User: The target is the DNA alkylation repair protein from a bacterium, possibly one domain of it, and the binder is a nanobody.
Target sequence: MARHPQPRRARASVVPFVYLLPDHINPAAIEASCLALIRRPERFAKTAVGWILREMSRHNELLVKQFLDRNIQYFSAESLNNAAKYFDKDTRSHYRALRRS
Starting nanobody: QVQLQESGGGLVQAGGSLRLSCAKSGRPGLIIFMGWFRQAPGKEREFVAAILWILGFTNYADSVKGRFTILRDKGMNTAYLQMNSLEPEDTAVYYCAALILFEDSTEPDVFWGQGTQVTVSS

Co-folded model of the target and the binder:
Amino acid sequence: MARHPQPRRARASVVPFVYLLPDHINPAAIEASCLALIRRPERFAKTAVGWILREMSRHNELLVKQFLDRNIQYFSAESLNNAAKYFDKDTRSHYRALRRS
Amino acid sequence: QVQLQESGGGLVQAGGSLRLSCAKSGRPGLIIFMGWFRQAPGKEREFVAAILWILGFTNYADSVKGRFTILRDKGMNTAYLQMNSLEPEDTAVYYCAALILFEDSTEPDVFWGQGTQVTVSS
């Protein structure tokens, strides 16, 4: 993969947080923290949740789907698109439709 | 610009204690987590402890569980690592890390402190 200084790719190769998510941080703690953030109206709070869930989905897709199922009403279109970035097309379409309903 | 200022390292005898601190200053942002990694000579950098900032949930590497405690002071944007019952195997450079999201970004950035030497003698 490219090792150029794009923030995400370069930081993923040296970023310790991605390493921690599947192995060291209790999923319940991630969920509680995301719940506290996603309920806030500020864009960057929702952006943080989108990013956390996106990175978690690389290692625990079911956890992310369960969170989306329970909390879809709090997501902006932007935060949902970010959280679902690595899902297949049908799953992304499902959650976009669910958010709109 | 973000700075992580570390302090508290040094030389200590086995069984002793040290407290590391890591203070975030500079550009305001949402801290997602802060924590410590360590690197002994000839080894890969390894996870030690982290705190998930908003609600204060902690996690520890198995090798330090029960001996190390990570704490935070949200008002001072500072994390502390209390290291008790130190062993020679804990000798390493300890690096503070923070994952921070800024209001104008869609992705967080990682920041590292300069590293603090901890040496535990027999």
The structures we discuss and the verdicts on binding are all computed, the verdicts from predicted interface quality, and no experiment stands behind them.

User: Take the first mutant: valine in place of Ile32 in CDR1, with tyrosine in place of Leu101 in CDR3. Is predicted binding to the target enhanced?

Expert: No, it is predicted to be greatly diminished, so the starting nanobody remains the working design. Counting residues sequentially along each chain, the binder's Leu101 packs against the target's Phe44, Thr47 and Ala48, while its Ile32 only grazes Trp51 and Ile52. The mutant yields no reliable predicted pose, so its new contacts can't be read. Tyrosine is larger and more polar than leucine, which may suit that greasy spot poorly, but the two substitutions can't be separated.

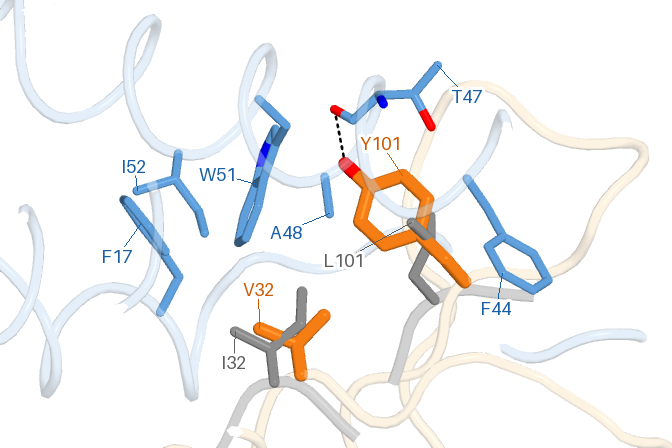
Valine in place of Ile32 and tyrosine in place of Leu101, near the target's Phe44, Thr47, Ala48 and Trp51; old side chains are gray, new ones orange and the target's residues blue. The close-ups each come from a single predicted structure, whose polar contacts are dashed; a bond that most other predictions lack is treated as absent in the text.

User: Next is threonine in place of Phe33, also in CDR1. Tag the mutant as better, worse or tie.

Expert: Tie, as predicted, and the working design is unchanged. Phe33 packs on the target's Phe17. Threonine gives up that aromatic contact, but its side chain hydrogen-bonds to the backbone of the target's Leu20 and rests against the same residue. The pose also shifts: the binder's Phe47 and Asn59 both leave the target's His24, while Phe47 reaches Tyr19 and the binder's Leu99 reaches Leu20. The new polar contact probably makes up for the lost ring.

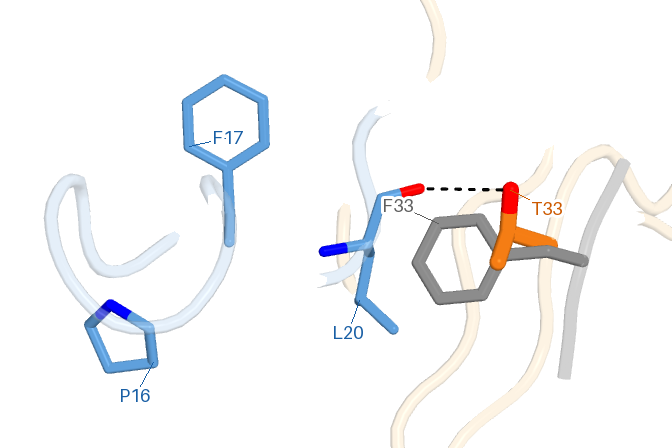
Threonine in place of Phe33, with the target's Pro16, Phe17 and Leu20.

User: Now two substitutions late in CDR3: alanine in place of Pro108 and tyrosine in place of Val110. What is the predicted effect on affinity?

Expert: Affinity is predicted to decrease sharply, and neither substitution is kept. In the working design Pro108 packs on the target's Trp51, and Val110 lies loosely near Arg11 and Val15. As with the first mutant, the model finds no pose to trust, so there are no new contacts to compare. Alanine offers Trp51 less surface than proline, and tyrosine is much bulkier than valine. Either could be to blame, and this mutant can't say which.

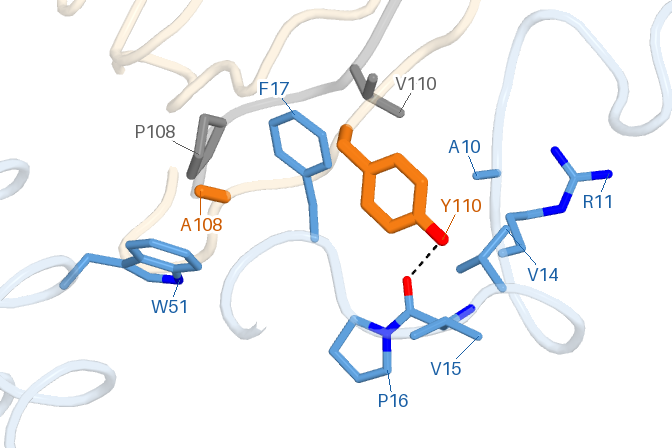
Alanine in place of Pro108 and tyrosine in place of Val110, near the target's Arg11, Val15 and Trp51.

User: Back to CDR1, with leucine in place of Ile32 and glutamate in place of Phe33. Is this predicted to be a weaker binder?

Expert: Not weaker; stronger, by prediction, and this pair becomes the working design. Leu32 now packs on the target's Ala48 and Trp51, where isoleucine made only slight contact. Glu33 still touches Phe17, adds Val18 and Tyr19, and its side chain hydrogen-bonds to the backbone of Val18. The pose moves too, bringing the binder's Leu52 onto Val18 and Tyr19 and off Ser33, and its Asn59 onto Val18. A polar side chain that can answer exposed backbone is a plausible gain at position 33, though the credit belongs to the pair.

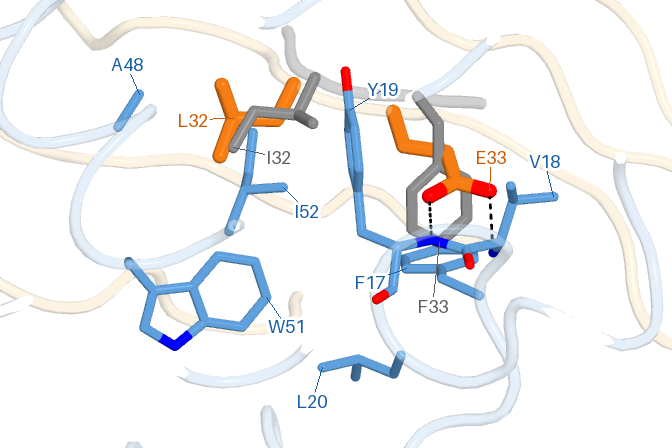
Leucine in place of Ile32 and glutamate in place of Phe33, around the target's Phe17, Val18, Ala48 and Trp51.

User: With that pair in place, consider phenylalanine in place of Leu55 in CDR2. Is predicted binding enhanced?

Expert: No, the prediction is for much diminished binding, so the working design stands. Leu55 packs on the target's Ala32, Ser33 and Ala36, all small residues. Phenylalanine keeps the first two but loses Ala36, the pose shifts, and the neighbouring Phe57 of the binder lets go of Ala32. The likeliest reason is size: an aromatic ring may be too big for a surface that leucine already fits.

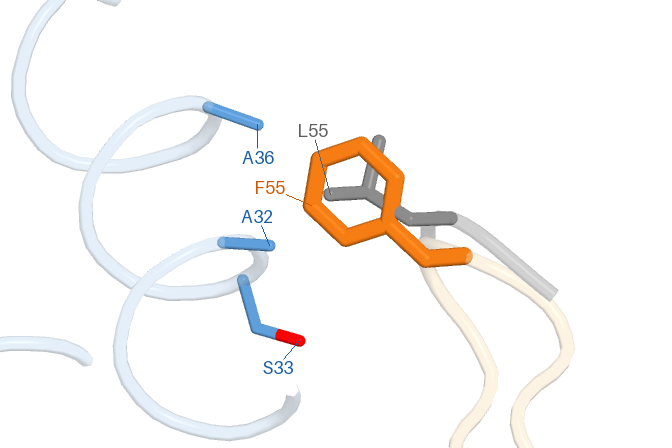
Phenylalanine in place of Leu55, against the target's Ala32, Ser33 and Ala36.

User: Then a mutant with two arginines, one in place of Leu52 in CDR2 and one in place of Glu107 in CDR3. Better, worse or tie?

Expert: Worse, and by a wide margin in the prediction; both are dropped. Glu107 forms salt bridges with the target's Arg9 and Arg54 and packs on Trp51. Arginine there keeps Trp51 but sets a positive charge close to Arg54, which is also positive. At position 52, leucine packs on Val18, Tyr19 and Ala29, and arginine keeps only Ala29. The binder's Thr106 also loses its backbone hydrogen bond to Asn82. Swapping attraction for repulsion at Arg54 probably hurts, but the Leu52 change could matter as well.

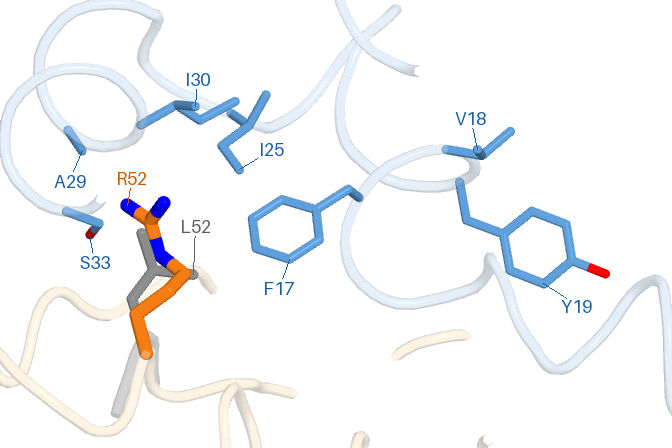
Arginine in place of Leu52, near the target's Val18, Tyr19 and Ala29.

User: What about Leu101 in CDR3 again, this time with isoleucine in its place? Evaluate the predicted effect on affinity.

Expert: Affinity is predicted to increase, and Ile101 joins the working design. The side chain still packs on the target's Thr47 and Ala48, although it gives up Phe44. Elsewhere the binder's Leu30 picks up Ala45 and its Ser105 gains a backbone hydrogen bond to Thr47, while Glu107 no longer packs on Arg54. Isoleucine is as greasy as leucine and differs only in shape, so a slightly better fit is a fair guess; the contacts alone don't settle it.

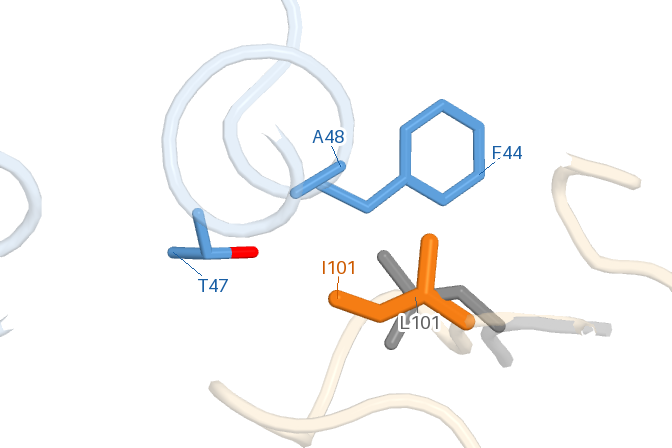
Isoleucine in place of Leu101, beside the target's Phe44, Thr47 and Ala48.

User: Next, tyrosine in place of Ile54 in CDR2 together with leucine in place of Asp109 in CDR3. Is this mutant a weaker binder, by prediction?

Expert: Yes, a much weaker binder as modelled, and the working design stays put. Tyr54 actually touches more of the target than Ile54 did, packing on Ala36 and Arg40 as well as Leu37. Asp109, however, makes a salt bridge with the target's Arg8, and leucine there has no steady contact at all. Losing that charge pairing is the more visible cost, though the pair was only tested together.

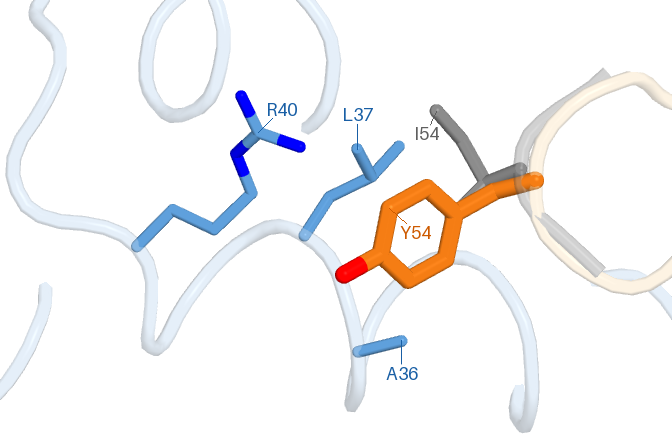
Tyrosine in place of Ile54, with the target's Ala36, Leu37 and Arg40.

User: The working design has changed since phenylalanine was tried in place of Leu55. Does the same substitution enhance predicted binding now?

Expert: No, binding is again predicted to be much diminished, and Leu55 stays. This time phenylalanine holds on to the target's Ala32 and Ala36 and loses Ser33. The contact that goes missing differs from before, but the verdict is the same in both backgrounds. That fits the earlier inference that the ring is too large for this patch of small residues.

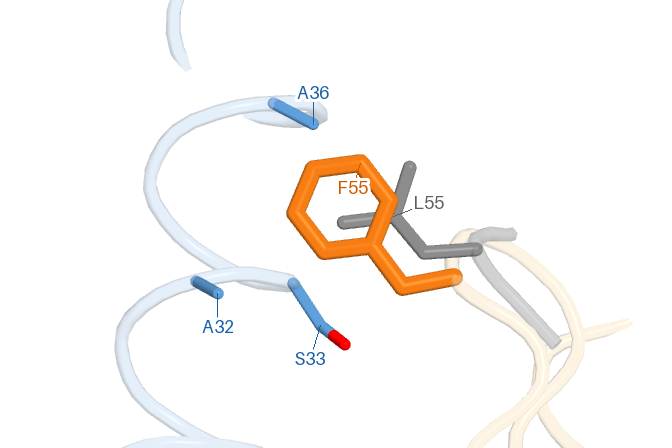
Phenylalanine in place of Leu55 in the later working design, with the target's Ala32, Ser33 and Ala36.

User: Now tryptophan in place of Leu52, in CDR2. How would you tag it: better, worse or tie?

Expert: Worse, according to the prediction, so leucine is retained. On paper tryptophan does more: it packs on the target's Tyr19, Ser33 and Ile52 and hydrogen-bonds to Ser33, whereas leucine packs on Ala29. Its neighbours pay, though. The binder's Leu30 leaves Ala45 and its Phe57 leaves Ala32, although Glu107 regains its packing on Arg54. A side chain this large probably disturbs the packing around it, and a richer set of contacts at one position doesn't guarantee a better interface.

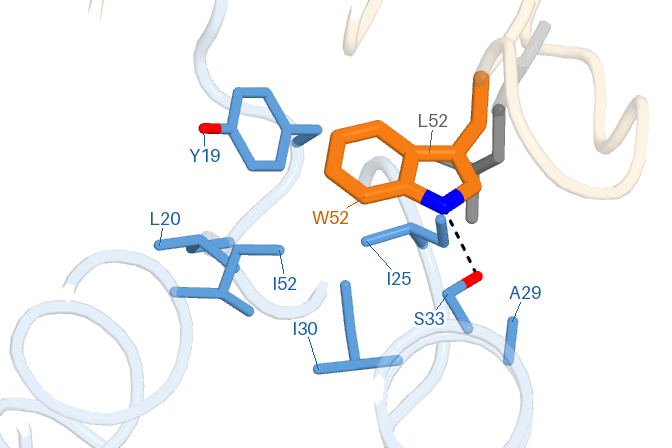
Tryptophan in place of Leu52, near the target's Tyr19, Ala29, Ser33 and Ile52.

User: Consider serine in place of Gly29 in CDR1 with leucine in place of Ser105 in CDR3. What happens to predicted affinity?

Expert: Affinity is predicted to decrease, and the working design doesn't change. Gly29 only brushes the target's Phe44, and serine loses even that. Ser105 makes a backbone hydrogen bond to Thr47; with leucine the bond is gone, leaving faint contact with Arg43 and Thr47. The missing hydrogen bond is the clearest loss, but the two substitutions arrive together, so the blame stays shared.

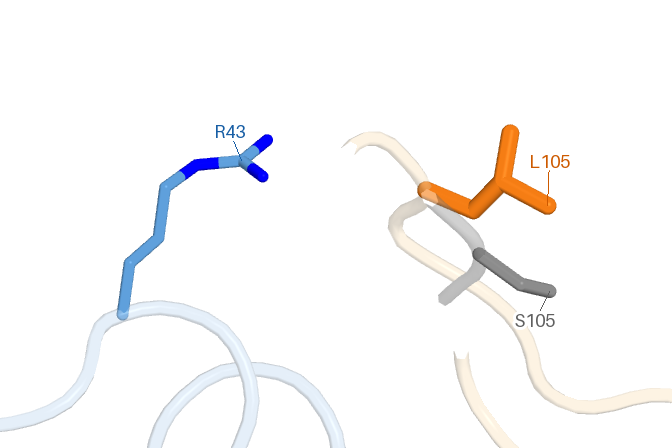
Leucine in place of Ser105, near the target's Arg43.

User: Return to position 54 in CDR2, with glutamate in place of Ile54. Does that make a weaker binder, as predicted?

Expert: Not weaker; stronger, in the model's estimate, and Glu54 is carried forward. Ile54 packs on the target's Leu37. Glutamate keeps that contact and adds a salt bridge with Arg40. The binder's Glu33 also gains a side-chain hydrogen bond to the backbone of Tyr19. Here a single substitution is tested alone, and the likely reason is simple: a negative charge now meets a positive one that isoleucine left unanswered.

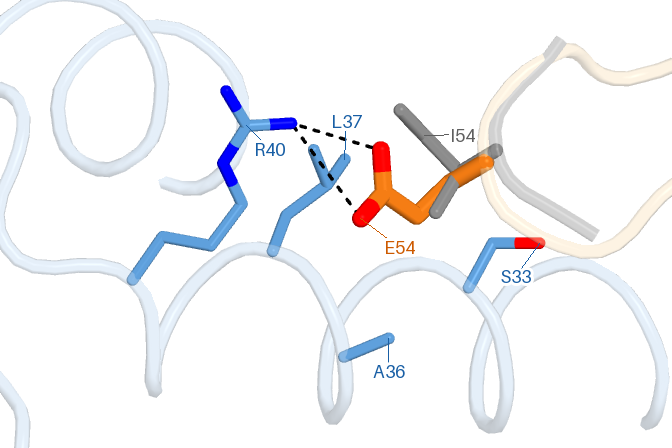
Glutamate in place of Ile54, with the target's Leu37 and Arg40.

User: On that working design, put tryptophan in place of Ala98, at the start of CDR3. Is predicted binding enhanced?

Expert: No, predicted binding is diminished, and Ala98 stays. Neither side chain does more than skim the target's Phe17, so the direct contact explains little. The changes lie around it: the binder's Ala50 and Ala97 come off Phe17, and Leu52 comes off Ala29. In return Val2 and Leu4 reach Pro7, and Leu32 reaches Leu37. Tryptophan's bulk probably upsets the close packing near Phe17, and the new contacts don't make up for it.

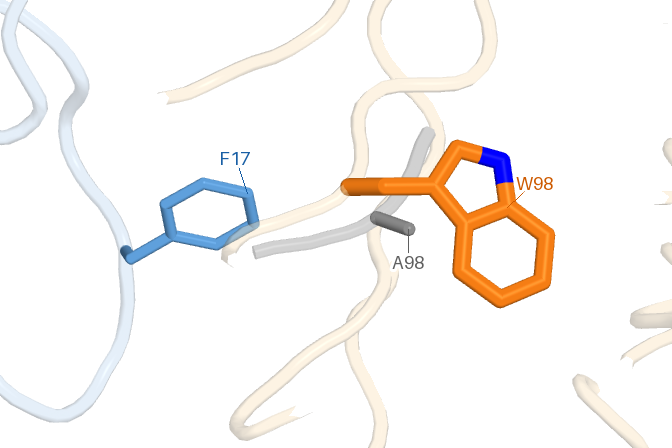
Tryptophan in place of Ala98, beside the target's Phe17.

User: Leu52 once more, now with asparagine in its place. Better, worse or tie?

Expert: Worse, and heavily so in the prediction; the substitution is rejected. Leu52 packs on the target's Val18, Tyr19 and Ala29. Asparagine loses all three and only skims Ser33. The pose shifts, the binder's Leu55 drops Ala36 and its Phe57 drops Ala32, while Glu54 picks up Ala36. A short polar side chain is likely a poor replacement for a greasy one in a mostly nonpolar spot.

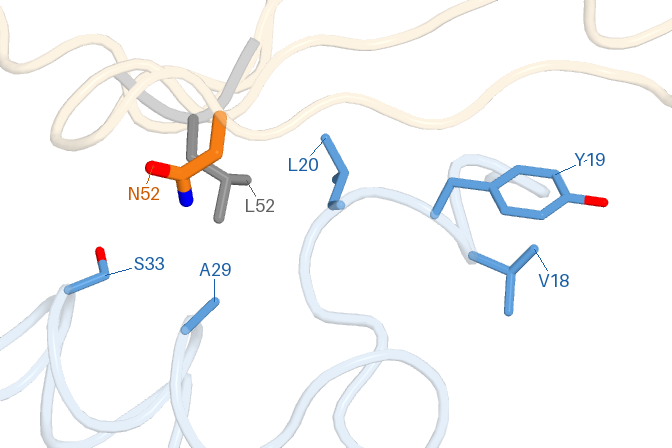
Asparagine in place of Leu52, with the target's Val18, Tyr19, Ala29 and Ser33.

User: And leucine in place of Gly29 in CDR1, on its own? Evaluate its predicted effect on affinity.

Expert: Affinity is predicted to decrease, so glycine is kept. The leucine finds no steady contact, where glycine at least brushes the target's Phe44. Elsewhere there are apparent gains: the binder's Ile101 packs on Phe44, and Ser105 makes a backbone hydrogen bond to Arg43. The contacts therefore don't explain the drop. One possibility is that glycine's flexibility matters to the shape of the loop, but that is a guess.

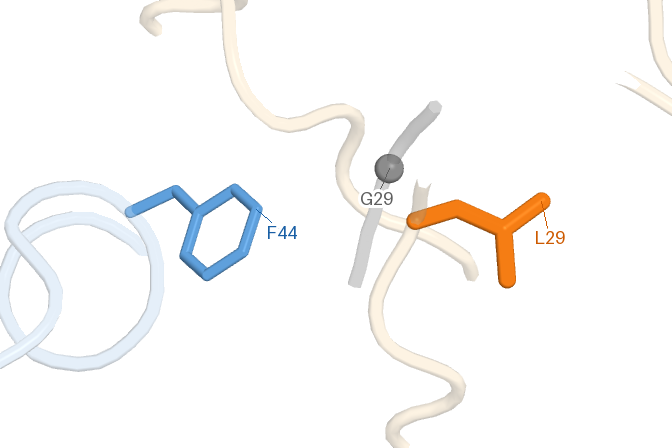
Leucine in place of Gly29, near the target's Phe44.

User: Two more CDR3 substitutions: serine in place of Asp104 and isoleucine in place of Thr106. Is the mutant predicted to be a weaker binder?

Expert: Not weaker, just about equivalent by prediction, and the working design is left as it is. Asp104 and its serine replacement both make only marginal contact with the target's Arg43. Thr106 lightly touches Thr47, Trp51, Glu78 and Asn82; isoleucine packs properly on Thr47 and Glu78 and makes a backbone hydrogen bond to Asn82. Those extra contacts bring no predicted gain, and nothing in them shows why.

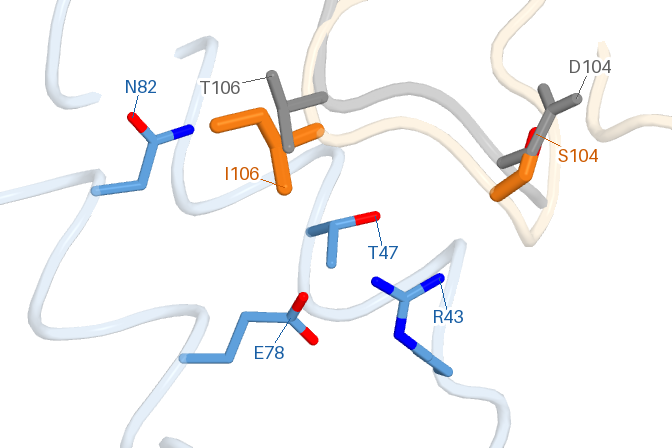
Serine in place of Asp104 and isoleucine in place of Thr106, near the target's Arg43, Thr47, Glu78 and Asn82.

User: Next, phenylalanine in place of Gly29 plus valine in place of Leu52. Does this pair enhance predicted binding?

Expert: No, binding is predicted to be diminished, and neither substitution is adopted. Phe29 merely brushes the target's Phe44, just as glycine does. Val52 keeps Val18 and Tyr19 but no longer reaches Ala29, and the binder's Leu55 loses Ala36 while Glu54 gains it. Valine is shorter than leucine, which may account for the lost reach, though the change at position 29 could contribute too.

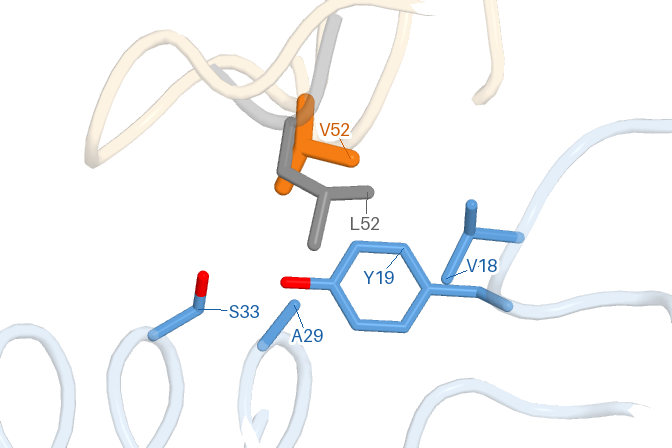
Valine in place of Leu52, with the target's Val18, Tyr19 and Ala29.

User: Now phenylalanine in place of Ala50 in CDR2, with glutamine in place of Pro108 in CDR3. Which tag: better, worse or tie?

Expert: Worse, by a large predicted margin, and the working design holds. Ala50 packs on the target's Phe17; phenylalanine turns to Val18 and Ile25 instead. Gln108 still packs on Trp51, as proline does. Around them, the binder's Glu33 loses its hydrogen bond to Tyr19's backbone, Phe37 leaves Phe17 and Glu107 stops packing on Trp51, with only Val110 gaining Phe17. Crowding by the larger side chain at position 50 is a reasonable suspect, but the pair isn't separated.

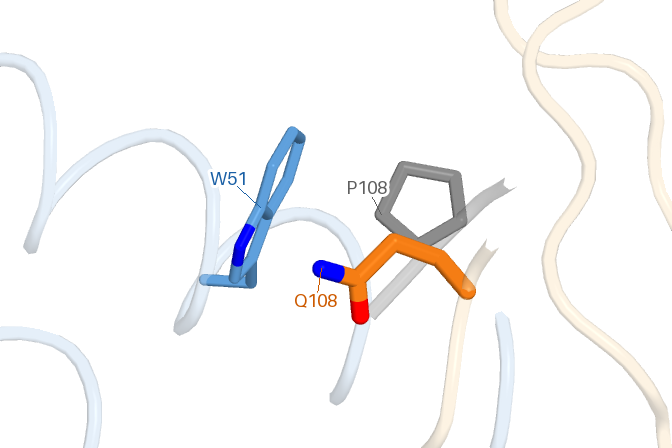
Glutamine in place of Pro108, against the target's Trp51.

User: Last, tryptophan alone in place of Pro108. What is the predicted effect on affinity?

Expert: Affinity is predicted to decrease, so proline stays. Tryptophan packs on the target's Ala10 and Leu20 as well as Trp51, more than proline manages, yet the binder's Glu107 loses its packing on Trp51. The large ring may be crowding that neighbour, although the contacts gained and lost don't fully explain the result.

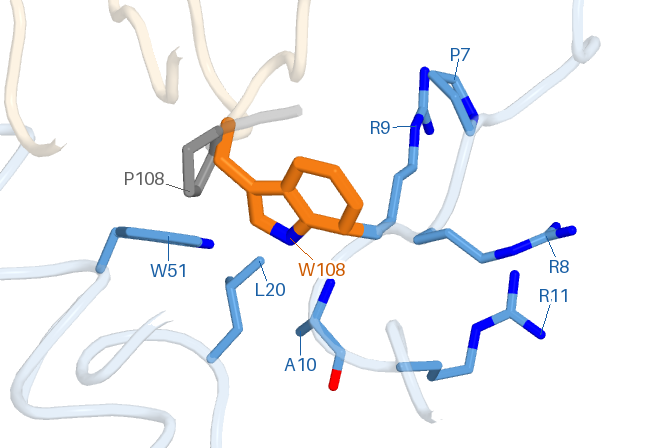
Tryptophan in place of Pro108, near the target's Ala10, Leu20 and Trp51.

User: So which design finishes as the best, and how does it compare with the start?

Expert: The one carrying Leu32, Glu33, Glu54 and Ile101, predicted to be far better than the starting nanobody, with a confidently modelled interface.
Final sequence: QVQLQESGGGLVQAGGSLRLSCAKSGRPGLILEMGWFRQAPGKEREFVAAILWELGFTNYADSVKGRFTILRDKGMNTAYLQMNSLEPEDTAVYYCAALIIFEDSTEPDVFWGQGTQVTVSS

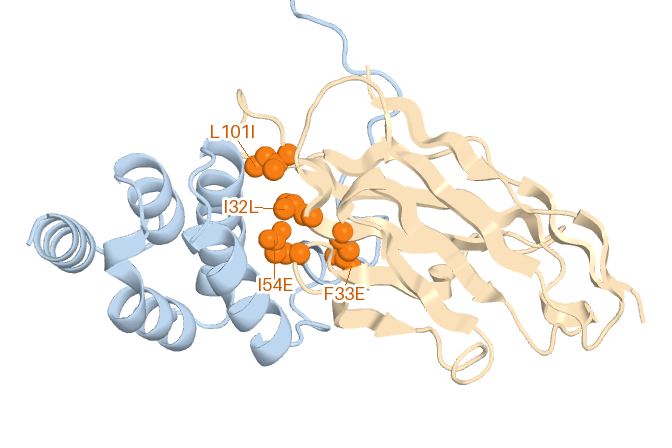
The whole final complex, with the target in pale blue, the binder in pale orange and the side chains that differ from the start as orange spheres.

User: What, then, does this target want from a binder?

Expert: The predictions favor a greasy core with acids placed around it. In CDR2, keep leucine at 52 and 55. Arginine, tryptophan, asparagine and valine all fare worse at 52, though arginine and valine came with partners, and phenylalanine fails twice at 55. In CDR3, isoleucine at 101 suits the target's Thr47 and Ala48.

The acids answer the target's arginines. Glu54 pairs with Arg40, the clearest single gain of this kind. Glu107 pairs with Arg54 and Asp109 with Arg9 in the final model, and mutants that lose either acid do much worse, though always with a second change present. Glu33 meets the backbone of Val18 and Tyr19, but its gain came jointly with Leu32.

Avoid positive charge facing Arg54, and avoid bulk where the fit is close: tryptophan at 98 or 108 is predicted to hurt. Keep Gly29, since every mutant that replaces it does worse, leucine even on its own. Pro108 is also best left alone. Positions 104 and 106 look more tolerant, at least when changed together. Finally, don't judge a substitution by its own new contacts: several here gain some and still lose ground, often as neighbouring residues let go.